Side chains at the interface of a TagF minibinder

The target was TagF, a type VI secretion system-associated protein from an Alphaproteobacteria bacterium, or possibly one domain of it: MGYFGKLPFVGDFVRRNLPRGFLQVWDDWLQEGLLASREELGAAWLEFYASAPIWRFALAPGLAGPQAVAGILMPSQDRVNRFFPLTLVTAVDAGAAEAALGDETAMRAMEEAALAALDVEGRREAFDAAIDGLHPPCAPAGAELSGSLWRAVLHGEGFEHRFAGLPPPGAFAGLLDPQNLRHGGAAA

The starting design was a 64-residue minibinder: GAPTKAERREMAAIIIETIRNKRLDPDREFIVRKYAKNIIKAIGDAPDLERLLVEAVAEHRRRS

Backbone model:
Amino acid sequence: MGYFGKLPFVGDFVRRNLPRGFLQVWDDWLQEGLLASREELGAAWLEFYASAPIWRFALAPGLAGPQAVAGILMPSQDRVNRFFPLTLVTAVDAGAAEAALGDETAMRAMEEAALAALDVEGRREAFDAAIDGLHPPCAPAGAELSGSLWRAVLHGEGFEHRFAGLPPPGAFAGLLDPQNLRHGGAAA
Amino acid sequence: GAPTKAERREMAAIIIETIRNKRLDPDREFIVRKYAKNIIKAIGDAPDLERLLVEAVAEHRRRS
Repeated sequence: MGYFGKLPFVGDFVRRNLPRGFLQVWDDWLQEGLLASREELGAAWLEFYASAPIWRFALAPGLAGPQAVAGILMPSQDRVNRFFPLTLVTAVDAGAAEAALGDETAMRAMEEAALAALDVEGRREAFDAAIDGLHPPCAPAGAELSGSLWRAVLHGEGFEHRFAGLPPPGAFAGLLDPQNLRHGGAAA
Repeated sequence: GAPTKAERREMAAIIIETIRNKRLDPDREFIVRKYAKNIIKAIGDAPDLERLLVEAVAEHRRRS
């Protein structure tokens, strides 16, 4: 289990145990997506960023390194209150990537470890130990994912987005504001 | 660079209003509250923002 992003008790970006080839692609995507979302949402950006849900995601092989991955994306900040998400991620079998998001015990444990890290009095060593204690999500092999899958729950209602690759930068605001007012169509 | 004290106060005010004005699941309420607390702590002397945060959280929980 690896992680990348910002934590409220560290002044710089953190990274550990990331899948091969994941970091550069993911960081580039986050930087571009955050920039596009700031331009789209303007003065409202912080309101949407701060209240954005935790997203579960699965990526097919080749989208962010050679392996399929599953993980979570949570809004975060660093020690000096600069905003950037925290990602928890692990490699998964390509045939199990989508189904791994349904391993509620493993996925919820990832979310809870991320939530517990939002403490300015946290310690890197304790966080690393918590992450190392997580079990990777596991599911029977099924149909292979051909792109990316994104899931969040708001007020007991499920939201799901599928993309042929990573979400394009212009779609990033939809991860911050999954409610229908900003995105139109059937999701309204 | 790091936000100024004035910028931190504005950021905290926006986040507190988010709690007041949005319906938030427990995980999101937790995150938003932590952001406000972390920013207020970095300001240092902000008893007005501390009071507003406590009030916003209490109001939100009554509506939830």

The site on the target included helical residues around Leu46 to Ser51 and Leu115 to Leu118, with loops carrying Pro75 to Phe83, Val120 and His155. The binder met it with two helices and their connecting loop. Its first helix lay against target Leu46 and Glu47, the loop reached His155, and the second helix ran past Leu115 and Leu118 toward Val120. All structures and outcomes here are computational predictions, and none comes from an assay.

Substitutions are numbered on the binder. Each variant was made from the best design so far and compared with it.

P3K+R23Q was predicted to be strongly deleterious and was dropped. Binder Lys3, like the proline before it, only grazed target Val80, Asn81 and Arg82, while Gln23 kept the arginine's contact and backbone hydrogen bond with target His155. Binder Asp27 lost contact with target Leu115, but changes this small do not explain the result.

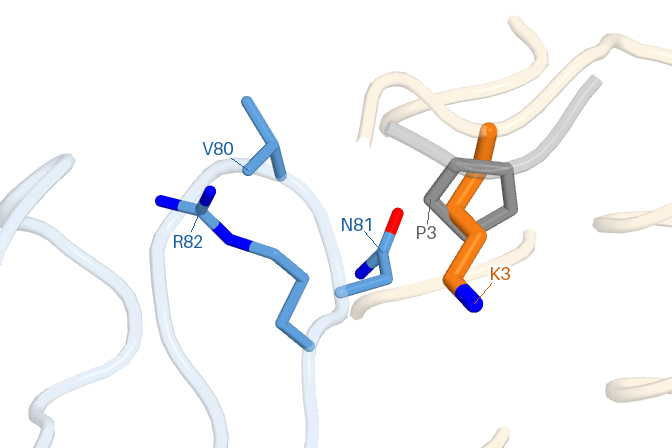
P3K beside target Val80, Asn81 and Arg82, with the old side chain in gray, the new one in orange and target residues in blue. These views use one predicted model apiece and draw its polar contacts as dashes; the text goes by what most predictions agree on, which may be fewer bonds.

For K22P+L24H the predicted effect was strongly negative, and the model could not place the binder reliably. In the loop, binder Lys22 had formed a salt bridge with target Glu47 and a hydrogen bond with Ser51, whereas Leu24 had hardly met the target. Proline can make neither of the lysine's polar interactions and restricts the backbone, so it may have distorted the loop, though the histidine could also have contributed.

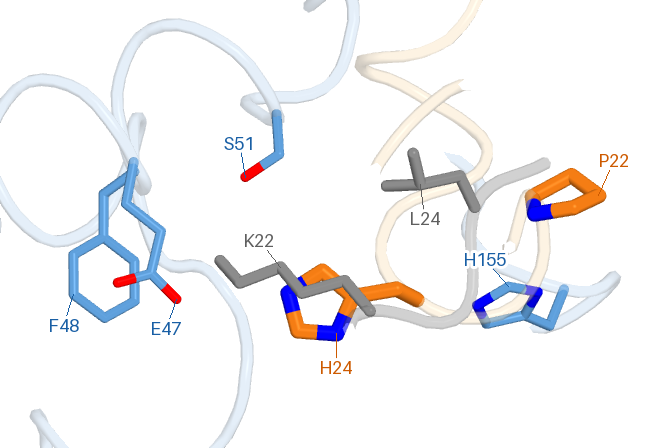
K22P+L24H laid onto the earlier design's pose, with target Glu47, Phe48, Ser51 and His155.

K22N+Y35S was also predicted to be strongly deleterious, again without a trustworthy pose. On the second helix, binder Tyr35 had rested against target Ala50 and Pro75 to Gln77, hydrogen bonding to the backbone of Pro75 and Ser76. Serine would probably leave much of that space empty, although the shortening of Lys22 came in the same step.

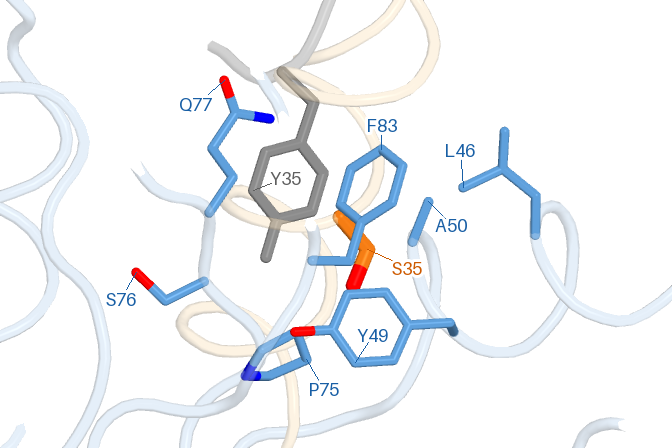
Y35S laid onto the earlier design's pose, with target Ala50, Pro75, Ser76, Gln77 and Phe83.

A13S+F30L was predicted to be beneficial and became the best design so far. Binder position 13, on the first helix, had no steady target contact as alanine or serine. On the second helix, Leu30 gave up the phenylalanine's contact with target Leu115. Binder Asp27 also lost its salt bridge to Arg108 and its contact with Leu115, and Ile31 its contact with Met74. These losses do not account for a gain, and neither substitution can be credited alone.

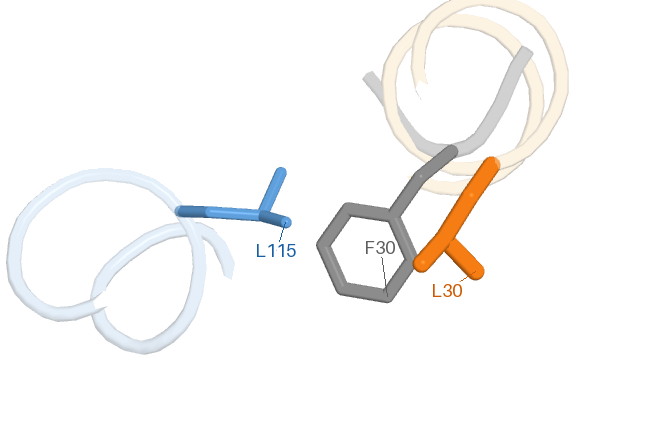
F30L beside target Leu115.

The predicted effect of R8Q+V32N was strongly negative. On the first helix, binder Gln8 kept the arginine's hydrogen bond to target Asn81 but lost the one to the Val80 backbone. Asn32 hydrogen bonded to the backbone of target Ala50, which valine had only brushed. Meanwhile binder Lys22, Asp25 and Arg28 lost hydrogen bonds to Ser51, His155 and Ala50, respectively, although Tyr35 gained contacts. Fitting a polar amide at position 32 may have disturbed its neighbors.

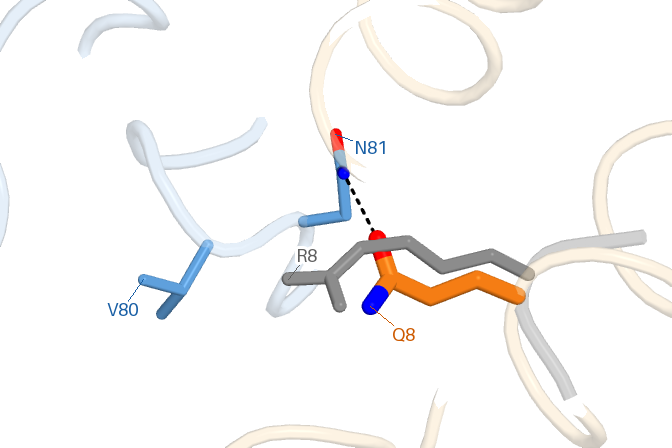
R8Q beside target Val80 and Asn81.

A2L+R23G was predicted to be strongly deleterious, and no dependable arrangement of the complex emerged. Binder Ala2 had touched target Val80, and Arg23 had lain against His155. Glycine removes that side chain and makes a backbone more flexible, which may have loosened the loop, but its effect cannot be separated from that of the bulkier Leu2.

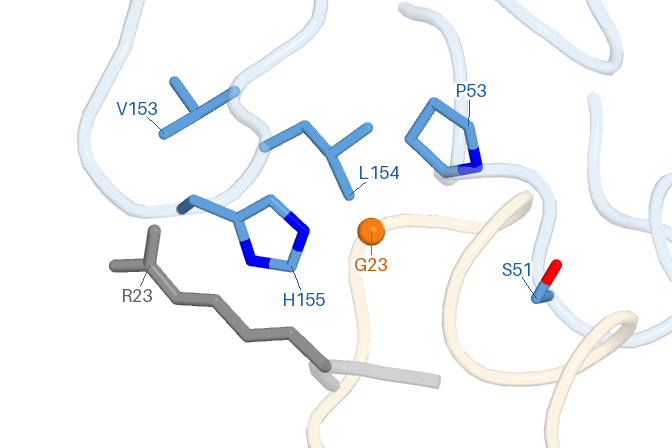
R23G laid onto the earlier design's pose, with target Ser51, Pro53, Leu154 and His155.

With K34R+N38D, the predicted effect was again strongly negative. On the second helix, binder Arg34 hydrogen bonded to the backbone of target Leu118, where lysine had used that of Leu115, and added contact with Asp119. Asp38 stayed against Val120 and gained a hydrogen bond to Gln77. However, binder Lys41 lost both its contact with Val120 and its salt bridge to Glu121. A new negative charge near this acidic loop may have been unfavorable.

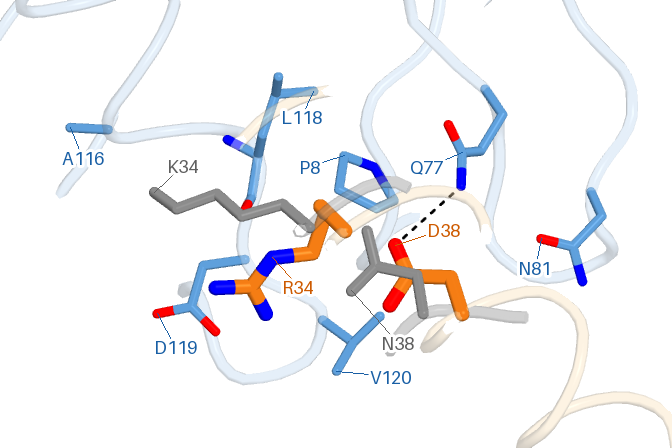
K34R+N38D with target Gln77, Leu118, Asp119 and Val120.

K34M+Y35L was predicted to be beneficial, and both substitutions were carried forward. Binder Met34 gave up the lysine's hydrogen bond and lay against target Leu118 and Asp119. Leu35 lost the tyrosine's hydrogen bond to Pro75 and settled against Ala50, Ser76 and Gln77. Elsewhere, binder Ile15 reached Ala50 and Asp27 regained its salt bridge to Arg108, though it also came near the like-charged Glu111, and Asp25 and Arg28 lost hydrogen bonds. Nonpolar side chains plausibly suit the surface around Leu118 and Ala50, where they can exclude water without burying a polar group, but the gain belongs to the pair.

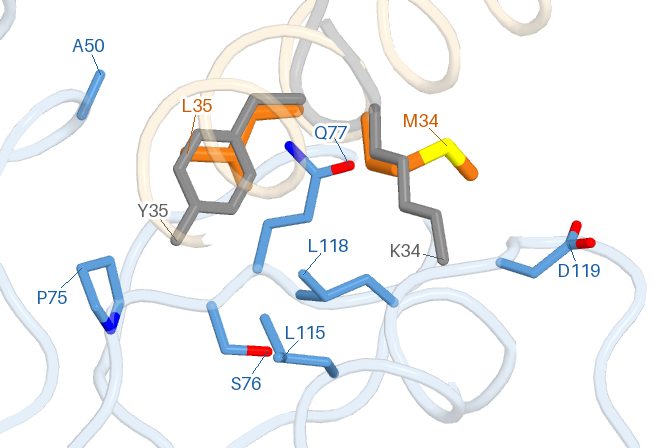
K34M+Y35L with target Ala50, Ser76, Gln77, Leu118 and Asp119.

D27A+I39V was predicted to be neutral, so the best design so far stood. Binder Ala27 lost the salt bridge to target Arg108 and most contact with Leu115, but also removed a negative charge from beside Glu111, and these changes may have offset each other. Further along the second helix, the smaller Val39 kept contact with target Asn81 but no longer reached Phe83.

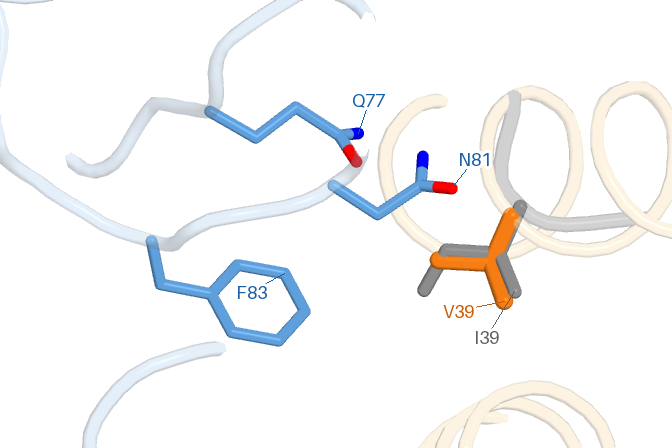
I39V with target Gln77, Asn81 and Phe83.

R8W+D25E had no clear predicted effect and was not kept. Binder Trp8 lost the hydrogen bond to target Asn81 but lay against Val80 and still hydrogen bonded to its backbone. Since Gln8 had lost that backbone bond, it may be the more useful of the two. In the loop, the longer Glu25 reached target Leu154 and hydrogen bonded to His155, an interaction Asp25 had made through its backbone.

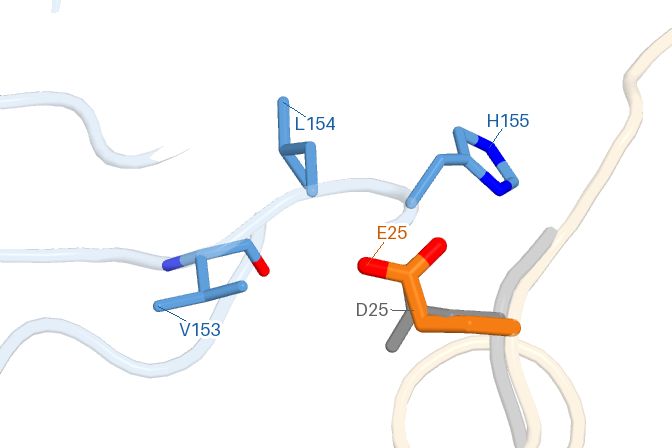
D25E with target Val153, Leu154 and His155.

The prediction for L30R+V32L was neutral as well. Binder Leu30 was by now touching target Leu115, and arginine preserved that contact while adding a salt bridge to Glu112. Leu32 extended the valine's contact with Ser51 to include Ala50. Binder Asp27 ended up near Glu112, however, and that repulsion may have cancelled any benefit.

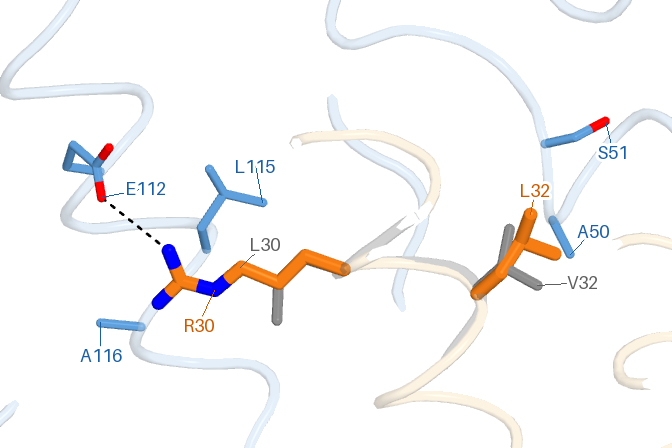
L30R+V32L with target Ala50, Ser51, Glu112 and Leu115.

A2P+V32A was predicted to be neutral and was set aside. Binder Pro2 touched target Val80 as alanine had. Ala32 lost the contact with Ser51 and only skimmed Ala50, and binder Arg23 no longer rested against His155. Position 32 apparently did not need to fill much space.

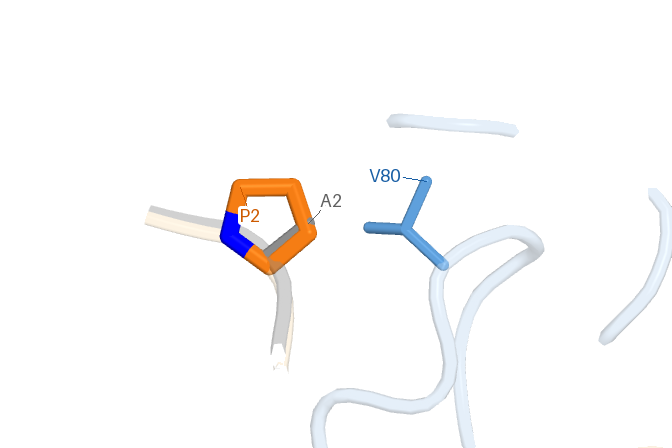
A2P beside target Val80.

For K22N+D27W, the predicted effect was negligible. Binder Asn22 lost the lysine's interactions with target Glu47 and Ser51, retaining only a faint contact with Leu181. Trp27 traded the Arg108 salt bridge and the Glu111 repulsion for contact with Glu112 and Leu115. Asparagine at 22 was therefore tolerated here, which points toward Ser35 as the problem in K22N+Y35S, although the background differed and tryptophan may have compensated.

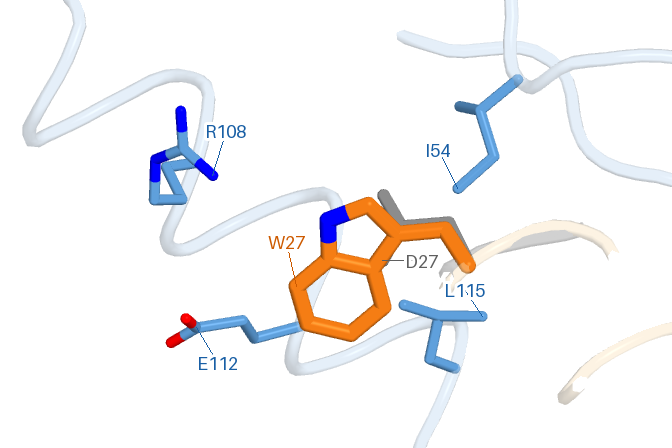
D27W with target Ile54, Arg108, Glu112 and Leu115.

R23D+L35I was also predicted to be neutral. Despite the reversed charge, binder Asp23 kept its contact and backbone hydrogen bond with target His155 and added side-chain hydrogen bonding. A positive charge thus seemed unnecessary there. Ile35 stayed against target Ala50 and exchanged the leucine's contacts with Ser76 and Gln77 for a backbone hydrogen bond to Gln77, consistent with either aliphatic side chain fitting.

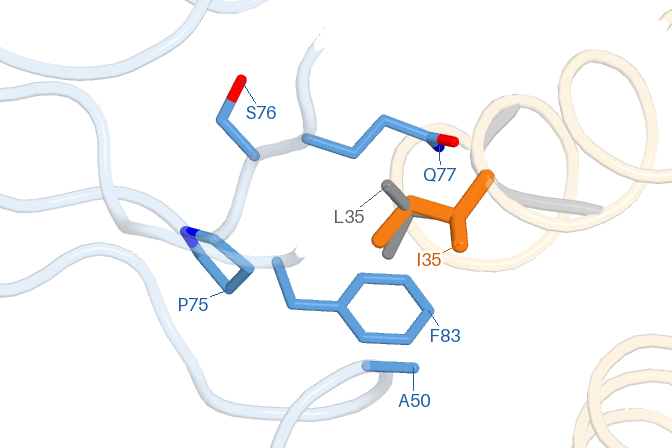
L35I with target Ala50, Pro75, Ser76, Gln77 and Phe83.

D25H+V32Y was predicted to be strongly deleterious. Binder His25 kept the backbone hydrogen bond to target His155 and also touched Leu154, while Tyr32 met Ala50 in place of Ser51. Binder Arg23 and Arg28 lost contact with His155 and Ala52, respectively, and Asn38 lost its hydrogen bond to the Val120 backbone. The tyrosine ring may have been too large for a spot that accepted alanine, valine and leucine, though His25 may share responsibility.

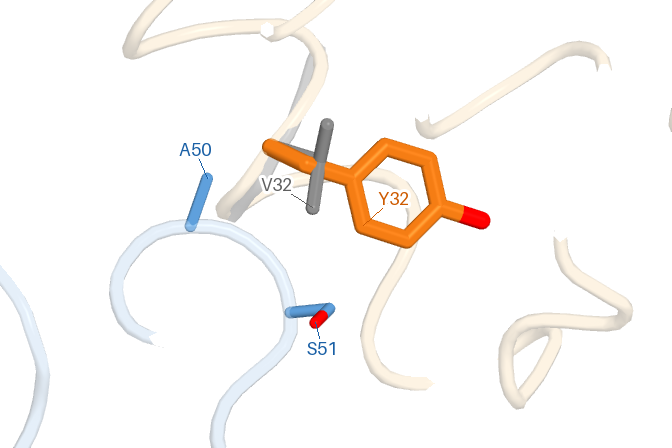
V32Y beside target Ala50 and Ser51.

The best design overall carried A13S+F30L+K34M+Y35L. It was predicted to be far better than the start, with a confidently modelled interface.

Its sequence was: GAPTKAERREMASIIIETIRNKRLDPDRELIVRMLAKNIIKAIGDAPDLERLLVEAVAEHRRRS

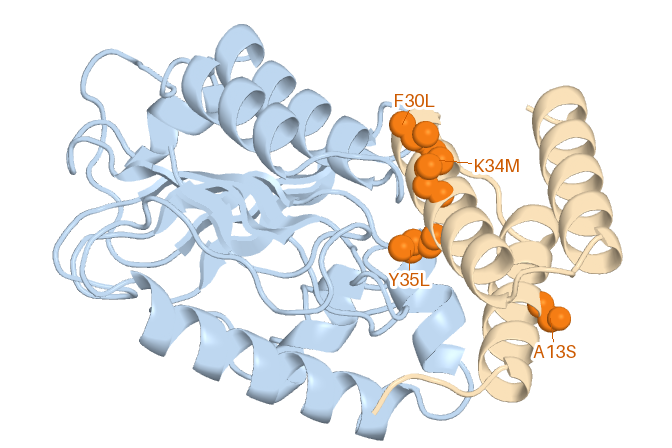
The final complex, with the target in pale blue, the binder in pale orange and the side chains that differ from the start as orange spheres.

For this target, the predictions favor a largely nonpolar face on both helices. Binder Met11, Ile14 and Ile15 covered target Leu46, and Ile31 sat among Ile54, Met74, Pro75, Leu115 and Leu118, although none of these binder positions was varied. Beside them, the predictions favor methionine at 34 against Leu118, paired with leucine or isoleucine at 35 against Ala50, and a small or medium aliphatic residue at 32. Around the edge, they are consistent with keeping a hydrogen bond donor at 8 for the Val80 backbone, the backbone bonds from 23 and 25 to His155, and Asn38 and Lys41 by Val120 and Glu121. Positions 27 and 30 accepted varied chemistry.

The predictions argue against proline or glycine in the connecting loop, serine at 35, asparagine or tyrosine at 32, and arginine at 34 together with aspartate at 38. Each warning rests on paired substitutions, and the pairs containing P3K, R23Q, R8Q, A2L, L24H and D25H also fared badly. An added hydrogen bond or salt bridge was not in itself a sign of better predicted binding.